How does an antibody grip a largely helical surface where charged side chains sit among small and nonpolar ones? Covering such a site strips away water, and the polar groups that lose it need new partners. That is the chemical problem posed by our target, an HPF/RaiA family ribosome-associated protein from Geothrix.

Target sequence: MRIEVRSSGFTTSEALRAHLERRLGSAIARRADGILRLVVRMRDENGPRGGLDKRCRIEFELRGGPRQVVEAVAGDFYAAVDAASRRLGRAVDRALDRPLG

Starting antibody Fv: VH: EVQLQESGPSLVKPSQTLSLTCSVTGDSIRSNLWSWIRKFPGNKLEYMGYIFLSDTTYYHPSLKSRISITRDTSKNQYYLQLNSVTTEDTATYYCARGQIQYWGQGTSVTVSS VL: DIVLTQSPATLSVTPGDSVSLSCRASQSFQRGFHWYQQKSHESPRLLIKYVSELDSGIPSRFSGSGSGTDFTLSINSVETEDFGMYFCQQTVSPPTTFGGGTKLEIK

The predicted pose of the binder on its target:
């Protein structure tokens, strides 16, 4: 499995990168063999009211399946990563647990 | 090509700690899931655990109090430590990339007085 | 834990016979089921992944089928190199677990 992390509008800190990898690990490790690639895009959108201006978008490619996307927006990148990672875990479980056919 | 090579002692005394090294070439251990699996006499396989991103680990519940899996990304190596071994820990130990692919050669470990 | 029960424990056959190996799961699932071959003094070799997908380089005489709790590895016309141990594995629910194995031996 390949993992790419890209940021826009800020420079990703090592602490944020480590947090992202921890949350990804918790969410998908048991399914890692079924995932070919992850692309994580984090964007500071500078919302005019603040609050919900940090976006985490996770694009994932499953073995034998189409590419899919999950995302979340929050007031900080740690919260956005947490929410997107939970959504990723659920989406991967649904896709890999479907009947063969 | 990805290659995994186990190394460590072939004989360990009861109550001691078993320490094994997996040396990986052809891939970075930072970007994948890296496992330890053992095969007992009598051909029973047990998945022991893994290390993943940011040192996130999983341990088999029966081993959780005794097992540690760590890594050194600068050496591209990961390690098994199993504390307080007994003769029931006698097995062939495999390192592996993922849960279903690329197994190492295996190293035989005997726990005996 | 999902328990995988393989049967029979030993299967004695003559080269050229066609055989089926059974693996039964304690809980129902559809994917994340795999078959391995292990010959004496070798590492396990992945044969079939995701119930029915042959791994690269595996001869077409091997096939997998099943769903729910019952899974089967079939070998059409056993060859002398096919003798050894066969294990099933599930990767659906942690911890990943293996069956107890079936020994395929010459009659």
């Amino acid at each position: 499995m390949r993992i790419e992390v890209r940021s826009s509008g800020f420079t990703t800190s090592e602490a944020l990168r480590a947090h992202l990898e921890r949350r990804l690990g918790s969410a998908i490790a048991r399914r890692a063999d079924g995932i070919l690639r992850l692309v994580v895009r984090m964007r500071d959108e500078n919302g005019p009211r603040g609050g919900l201006d940090k976006r985490c978008r996770i694009e994932f490619e499953l073995r034998g399946g189409p590419r899919q996307v999950v995302e979340a927006v929050a007031g900080d990148f740690y919260a956005a990563v947490d929410a997107a990672s939970r959504r990723l875990g659920r989406a991967v479980d649904r896709a890999l647990d479907r009947p063969l056919g | 090509e990805v290659q995994l090579q186990e190394s460590g002692p072939s004989l360990v005394k009861p109550s001691q700690t078993l320490s094994l090294t997996c040396s990986v070439t052809g891939d970075s251990i930072r970007s994948n899931l890296w496992s330890w699996i053992r095969k007992f006499p009598g051909n029973k396989l047990e998945y022991m655990g893994y290390i993943f991103l940011s040192d996130t680990t999983y341990y088999h519940p029966s081993l959780k109090s005794r097992i540690s899996i760590t890594r050194d990304t600068s050496k591209n190596q990961y390690y098994l430590q199993l504390n307080s071994v007994t003769t029931e820990d006698t097995a062939t130990y495999y390192c592996a990339r993922g849960q279903i692919q690329y197994w190492g050669q295996g190293t035989s470990v005997t726990v005996s007085s | 834990d999902i328990v995988l029960t393989q049967s029979p424990a030993t299967l004695s056959v003559t080269p050229g016979d066609s055989v089926s190996l059974s693996c039964r799961a304690s809980q129902s699932f559809q994917r994340g089921f795999h078959w391995y071959q292990q010959k004496s003094h070798e590492s396990p070799r992945l044969l079939i992944k995701y119930v029915s997908e042959l791994d690269s380089g595996i001869p077409s005489r091997f096939s997998g089928s099943g769903s729910g709790t019952d899974f089967t590895l079939s070998i059409n016309s056993v060859e002398t190199e096919d003798f050894g141990m066969y294990f099933c594995q599930q990767t659906v629910s942690p911890p990943t677990t293996f069956g107890g194995g079936t020994k395929l031996e010459i009659k």

Every structure and every change in binding here is computed, and none is measured. Residues are numbered sequentially along each chain, rather than by an antibody convention. Each round mutates the working design, the best so far, which at the outset has no reliably predicted position on the target.

## Round 1: Larger rings

Problem: Heavy-chain Leu33Trp and Leu53Tyr replace two leucines whose contacts are still unknown. Do aromatic rings help?

Solution: The pair is predicted to be deleterious. The antibody's placement stays uncertain, so no contact explains the result.

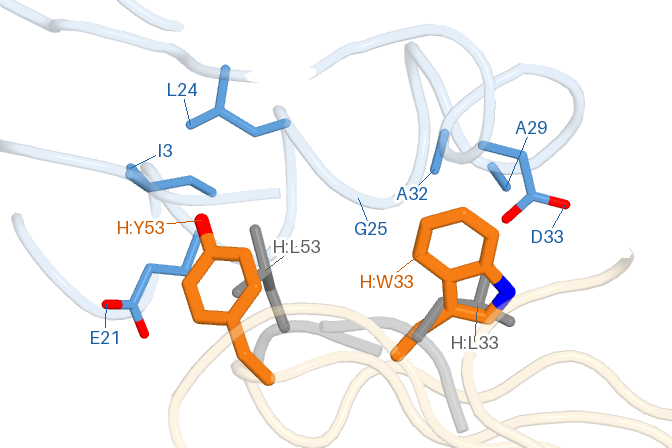
Heavy-chain Leu33Trp and Leu53Tyr, with old side chains in gray, new ones in orange, and target residues including Ile3, Glu21 and Ala32 in blue. Here and below, any dashes link polar atoms that lie close in one sampled model; the text follows the consensus of the predictions, so the two can differ.

## Round 2: Polar neighbours

Problem: What if heavy-chain Phe52Ser and Leu53Arg make two adjacent hydrophobic residues polar? Neither has an established partner.

Solution: Predicted affinity decreases. Losing nonpolar surface may matter, but without a dependable model of the complex that is a guess.

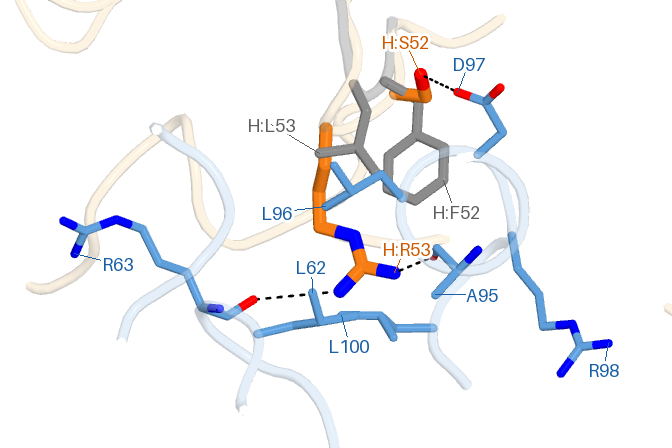
Heavy-chain Phe52Ser and Leu53Arg with target Arg63, Leu96 and Asp97, the old binder laid onto the new pose.

## Round 3: An acid and a ring

Problem: Heavy-chain Leu53Asp and Gln99Tyr alter two loops, at residues with undefined contacts. What do you expect?

Solution: The modelled interaction gets weaker. Neither new side chain can be placed reliably, so the cause remains open.

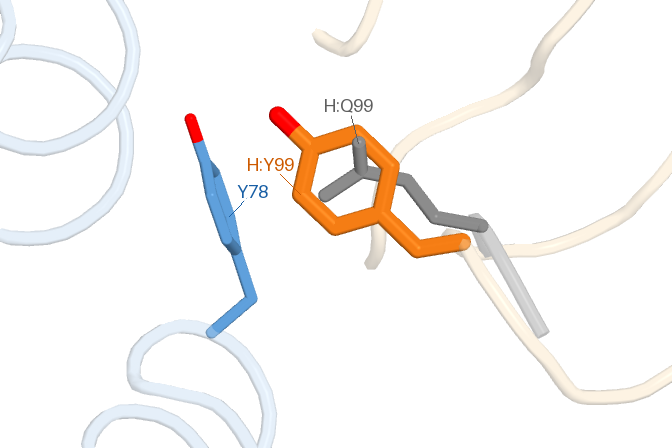
Heavy-chain Gln99Tyr with target Tyr78, the old binder laid onto the new pose.

## Round 4: Reversing a pattern

Problem: Heavy-chain Leu53Asp and Ser54Ile move a hydrophobic side chain one place along a loop with no known partners. Does that suit the target?

Solution: It is predicted to impair binding, with no trustworthy interface to show why.

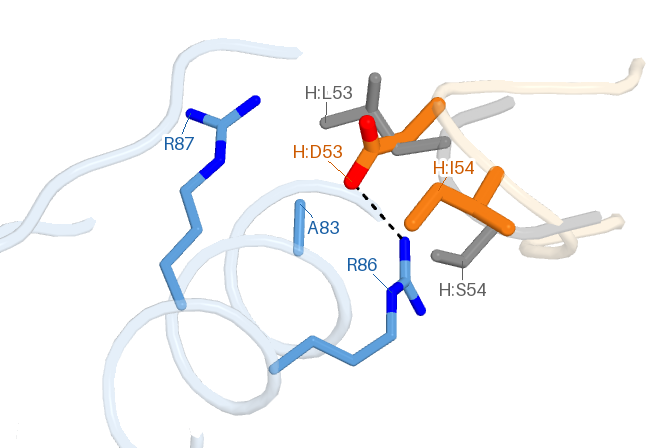
Heavy-chain Leu53Asp and Ser54Ile with target Ala83, Arg86 and Arg87, the old binder laid onto the new pose.

## Round 5: Longer reach

Problem: Heavy-chain Asn32Arg and Phe52Trp enlarge two residues whose contacts are unresolved. Is extra reach useful?

Solution: Predicted affinity falls, and the docking is too uncertain to interpret. The starting antibody remains the working design.

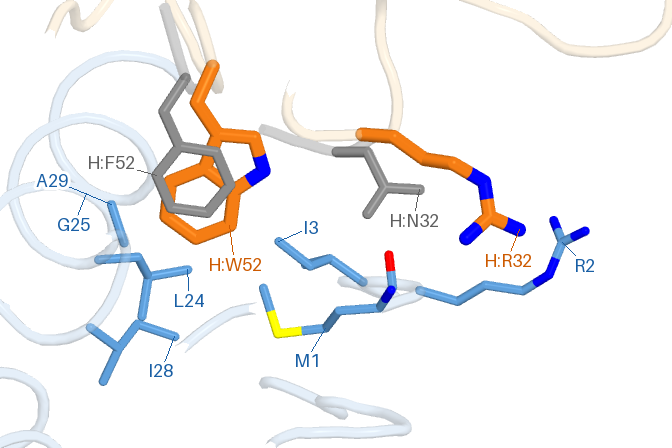
Heavy-chain Asn32Arg and Phe52Trp with target Met1, Ile3, Gly25 and Ile28.

## Round 6: Both chains

Problem: What follows from combining heavy-chain Leu53Gln with light-chain Tyr50Trp, again at residues without assigned contacts?

Solution: The combination is predicted to be neutral and is not kept. Contacts do emerge: light-chain Trp50 rests against target Asp33, Gly34 and Arg63, while heavy-chain Gln53 grazes target Met1 and Ile3. A describable interface need not mean stronger predicted binding.

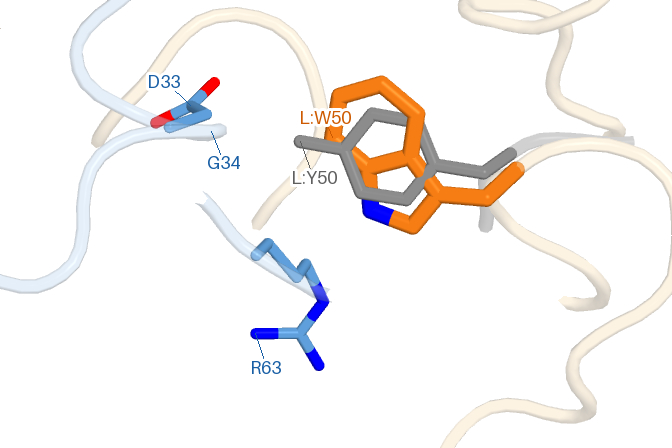
Light-chain Tyr50Trp with target Asp33, Gly34 and Arg63.

## Round 7: Glycine and lysine

Problem: Heavy-chain Ser54Gly removes a side chain, and light-chain Gln30Lys adds a charge. Neither original residue has a settled position on the target. Which way does this go?

Solution: Predicted affinity increases greatly, and both mutations enter the working design. Yet heavy-chain Gly54 only brushes target Glu21 and Arg22, and light-chain Lys30 scarcely reaches target Leu100. Such light contacts do not explain the gain. Glycine may let its loop settle against the helix, but neither mutation is tested alone.

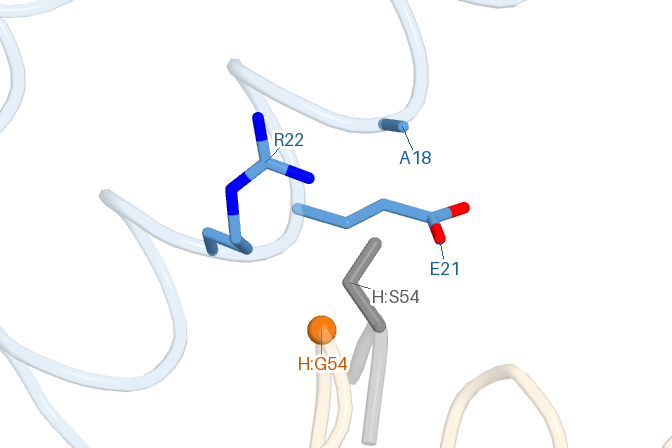
Heavy-chain Ser54Gly with target Ala18, Glu21 and Arg22.

## Round 8: Opposite charges

Problem: Heavy-chain Leu53 now lies against target Ile3, Glu21 and Leu24. Light-chain Tyr50 hydrogen-bonds to the backbone of target Asp33 and leans on target Arg63. Can heavy-chain Leu53Arg and light-chain Tyr50Glu exploit the nearby charges?

Solution: The modelled interaction gets far weaker, and the antibody no longer docks convincingly. Arginine probably suits the partly hydrophobic patch poorly, while glutamate gives up the ring's packing surface. Both are discarded.

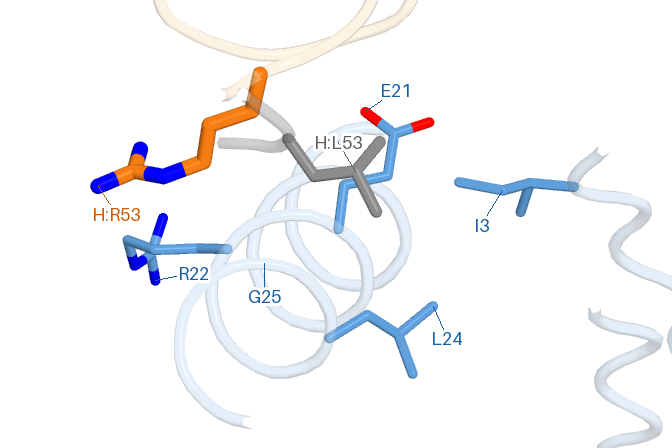
Heavy-chain Leu53Arg with target Ile3, Glu21 and Leu24.

## Round 9: More surface

Problem: Heavy-chain Gly54Leu adds bulk beside target Glu21 and Arg22, and light-chain Tyr50Trp enlarges the ring touching target Asp33 and Arg63. What does more surface bring?

Solution: These mutations are predicted to impair binding. Heavy-chain Leu54 meets target Ala18 and Glu21, hydrogen-bonding to the latter through its backbone, but the antibody shifts. Light-chain Trp50 keeps only target Arg63, and heavy-chain Gln99 loses its backbone hydrogen bond to target Asp33. The new packing seems a poor trade for the bonds to that aspartate.

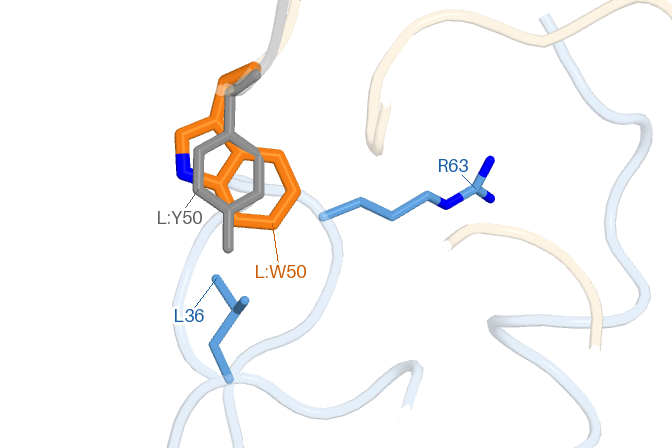
Light-chain Tyr50Trp with target Leu36 and Arg63, the old binder laid onto the new pose.

## Round 10: Two aspartates

Problem: In the third light-chain loop, Val92 has no steady partner and Pro94 rests on target Arg30. How do light-chain Val92Asp and Pro94Asp fare?

Solution: They are predicted to be beneficial, and both are carried forward. Light-chain Asp94 retains the packing and forms a salt bridge with target Arg30, to which the backbone of light-chain Asp92 also hydrogen-bonds. Elsewhere, heavy-chain Ile100 gains packing and a backbone hydrogen bond with target Asp33. Adding a complementary charge without sacrificing packing plausibly contributes.

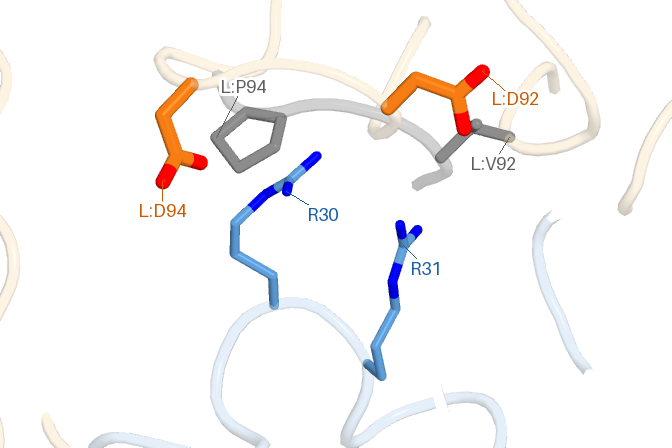
Light-chain Val92Asp and Pro94Asp with target Arg30 and Arg31.

## Round 11: An isomer and an acid

Problem: Heavy-chain Leu53Ile reshapes the residue on target Ile3, Glu21 and Leu24, while light-chain Ser93Asp replaces a serine that skims target Arg30. Does either matter?

Solution: Predicted affinity is essentially unchanged, so the working design stands. Heavy-chain Ile53 keeps target Ile3 and Glu21 but loses Leu24. Light-chain Asp93 hardly reaches target Arg30, suggesting that this acid is poorly placed to pair with it.

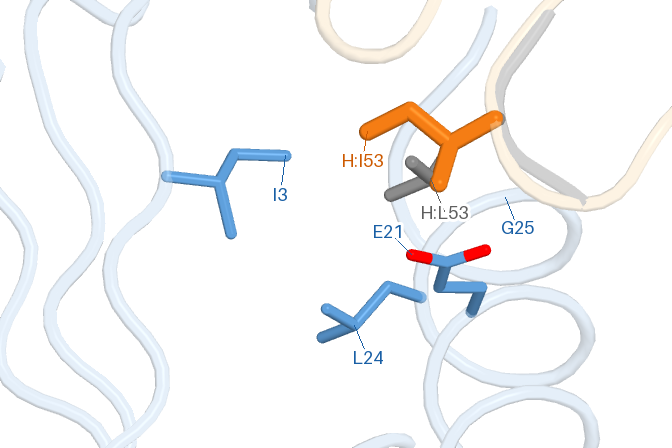
Heavy-chain Leu53Ile with target Ile3, Glu21, Leu24 and Gly25.

## Round 12: The first heavy-chain loop

Problem: Heavy-chain Arg30 forms a salt bridge with target Glu21 but sits near the like charge of target Arg17. Heavy-chain Leu33 covers target Ala29 and Ala32. What happens with Arg30Gln and Leu33Trp?

Solution: Predicted affinity decreases sharply. Heavy-chain Gln30 finds no lasting partner, and heavy-chain Trp33 contacts target Ala32 and Asp33. Heavy-chain Ser31 and Ile100 lose their packing on target Ile3 and Asp33, respectively. The lost salt bridge and disturbed packing probably outweigh any relief from repulsion.

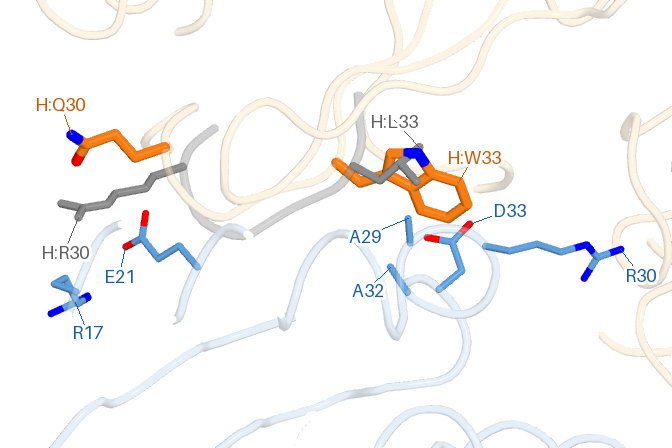
Heavy-chain Arg30Gln and Leu33Trp with target Arg17, Glu21, Ala29, Ala32 and Asp33.

## Round 13: Flexible side chains

Problem: Heavy-chain Leu53 touches target Ile3, Glu21 and Leu24, and heavy-chain Ile100 holds target Asp33 by packing and a backbone hydrogen bond. How do Leu53Met and Ile100Arg compare?

Solution: The modelled interaction weakens. Heavy-chain Arg100 packs against target Asp33, forms a salt bridge with it and bonds to its backbone, but also approaches the positive target Arg63. Heavy-chain Met53 loses target Glu21. Repulsion, reduced packing or loss of the isoleucine's backbone bond could each contribute.

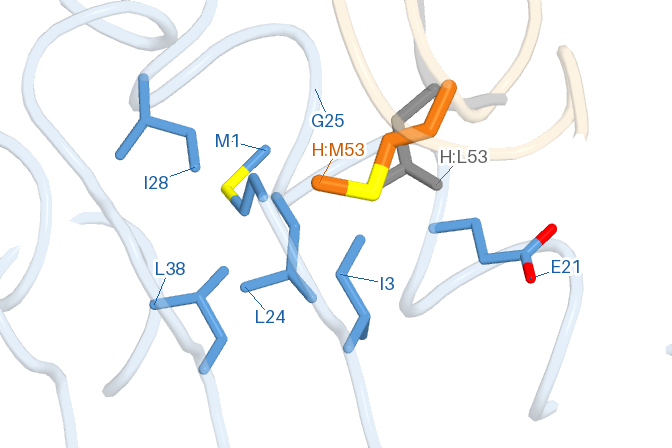
Heavy-chain Leu53Met with target Met1, Ile3, Glu21 and Leu24.

## Round 14: Valine and histidine

Problem: Heavy-chain Thr56 sits on target Gly25, while light-chain Gly32 makes no consistent contact. What do heavy-chain Thr56Val and light-chain Gly32His do?

Solution: Together they are predicted to improve binding, and they join the working design. Heavy-chain Val56 spans target Arg22, Gly25 and Ser26. Light-chain His32 packs against target Arg31 and hydrogen-bonds both to it and to the backbone of target Leu96. The backbones of light-chain Thr91 and Asp92 also gain bonds to target Arg31. Broader packing and this polar network may both help.

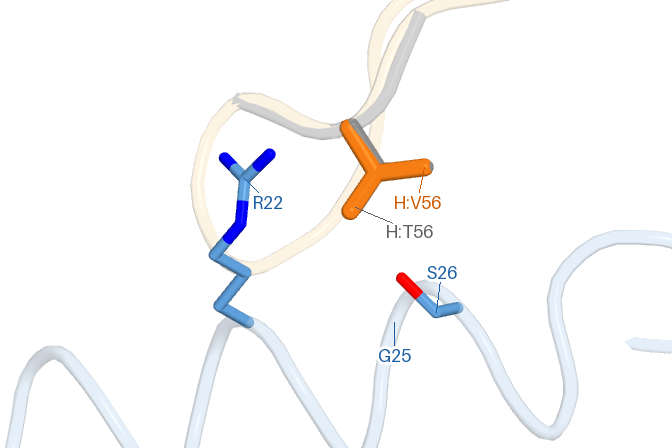
Heavy-chain Thr56Val with target Arg22, Gly25 and Ser26.

## Round 15: Histidine and arginine

Problem: Heavy-chain Tyr50His shrinks the ring lying on target Ala29, and heavy-chain Ile100Arg again replaces a partner of target Asp33. How does this pairing fare?

Solution: It is predicted to be deleterious. Heavy-chain His50 barely reaches target Ala29, and heavy-chain Leu33 loses target Ala29 and Ala32. Heavy-chain Arg100 has packing and a salt bridge with target Asp33 but lacks the isoleucine's backbone bond. The ion pair apparently cannot repay these losses.

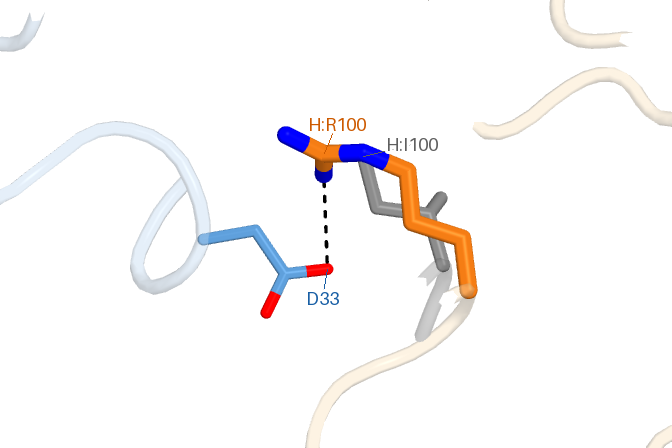
Heavy-chain Ile100Arg with target Asp33.

## Round 16: A shift in charge

Problem: Heavy-chain Asn32 hydrogen-bonds to the backbone of target Met1, and light-chain Lys30 now rests against target Asp97. What comes of heavy-chain Asn32Asp with light-chain Lys30Gly?

Solution: The predicted effect is neutral, and neither is adopted. Heavy-chain Asp32 preserves the hydrogen bond, while light-chain Gly30 loses touch with the target. The lysine's contact may be worth little, unless the two changes offset each other.

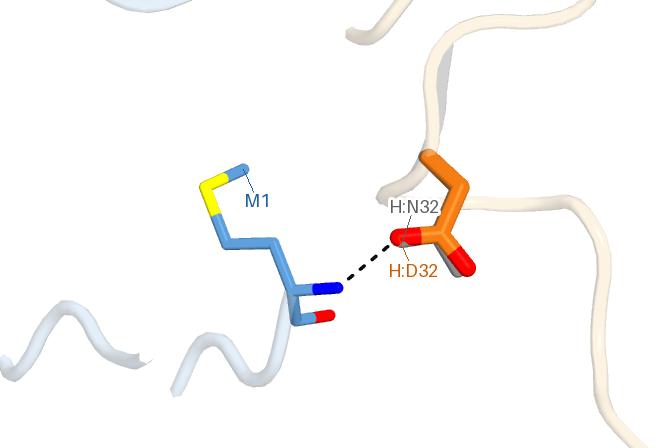
Heavy-chain Asn32Asp with target Met1.

## Round 17: One larger, one smaller

Problem: Heavy-chain Val56Ile extends the residue on target Arg22, Gly25 and Ser26, and light-chain Ser93Gly trims one that grazes target Arg30. What is the net effect?

Solution: The modelled interaction stays about as strong, and the working design is retained. Heavy-chain Ile56 keeps target Gly25 and Ser26 but loses Arg22. Light-chain Gly93 has no steady contact, and light-chain Asp92 loses its backbone bond to target Arg31. The contacts do not explain why these losses are tolerated.

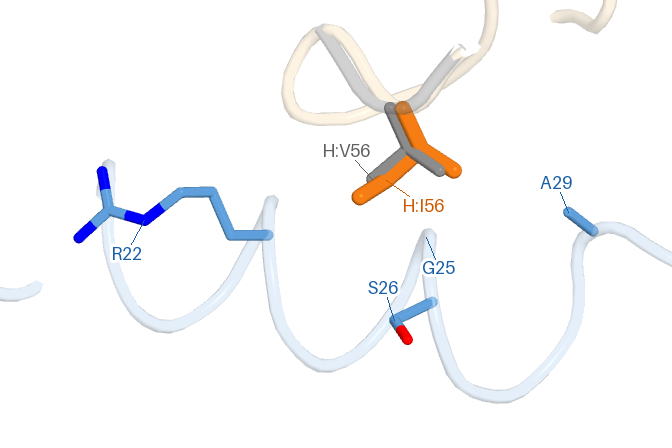
Heavy-chain Val56Ile with target Arg22, Gly25, Ser26 and Ala29.

## What the target asks of a binder

The best design overall comes from round 14 and is predicted to bind far better than the start, with a confidently modelled interface. It carries heavy-chain Ser54Gly and Thr56Val, and light-chain Gln30Lys, Gly32His, Val92Asp and Pro94Asp.

Final antibody Fv: VH: EVQLQESGPSLVKPSQTLSLTCSVTGDSIRSNLWSWIRKFPGNKLEYMGYIFLGDVTYYHPSLKSRISITRDTSKNQYYLQLNSVTTEDTATYYCARGQIQYWGQGTSVTVSS VL: DIVLTQSPATLSVTPGDSVSLSCRASQSFKRHFHWYQQKSHESPRLLIKYVSELDSGIPSRFSGSGSGTDFTLSINSVETEDFGMYFCQQTDSDPTTFGGGTKLEIK

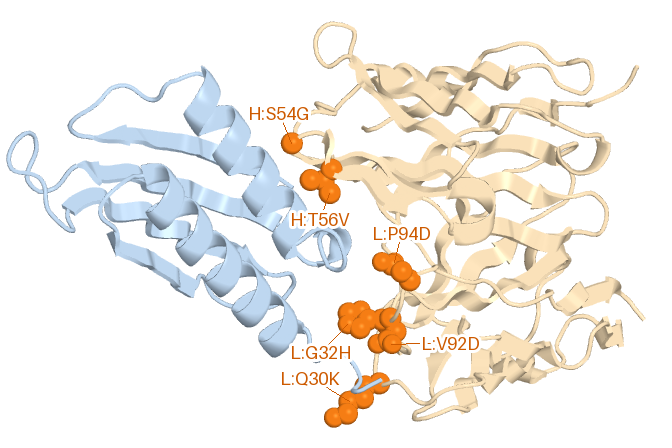
The whole final complex, with the target pale blue, the binder pale orange, and side chains that differ from the start as orange spheres.

Because mutations come in pairs, preferences at single positions are inferences. On the heavy chain, the predictions favor a nonpolar face over the target helix and adjoining loop, from Glu21 to Ala32. That face uses aromatic Tyr50 and Phe52, leucine at 33, leucine or isoleucine at 53, and valine or isoleucine at 56, with glycine at 54. Around it, heavy-chain Arg30 pairs with target Glu21, heavy-chain Ser31 and Asn32 hydrogen-bond to the backbone of target Met1, and the backbones of heavy-chain Gln99 and Ile100 hold target Asp33.

On the light chain, they favor partners for the target's arginines. Light-chain Asp94 and Asp92 form salt bridges with target Arg30 and Arg31, respectively, and light-chain His32 links target Arg31 and Leu96. Light-chain Tyr50 and Glu53 meet target Arg63 with a ring and a negative charge.

The predictions argue against extra bulk at heavy-chain 33 and 54, charge at heavy-chain 53, and arginine at heavy-chain 100. They favor a new salt bridge where the existing packing and backbone hydrogen bonds survive alongside it.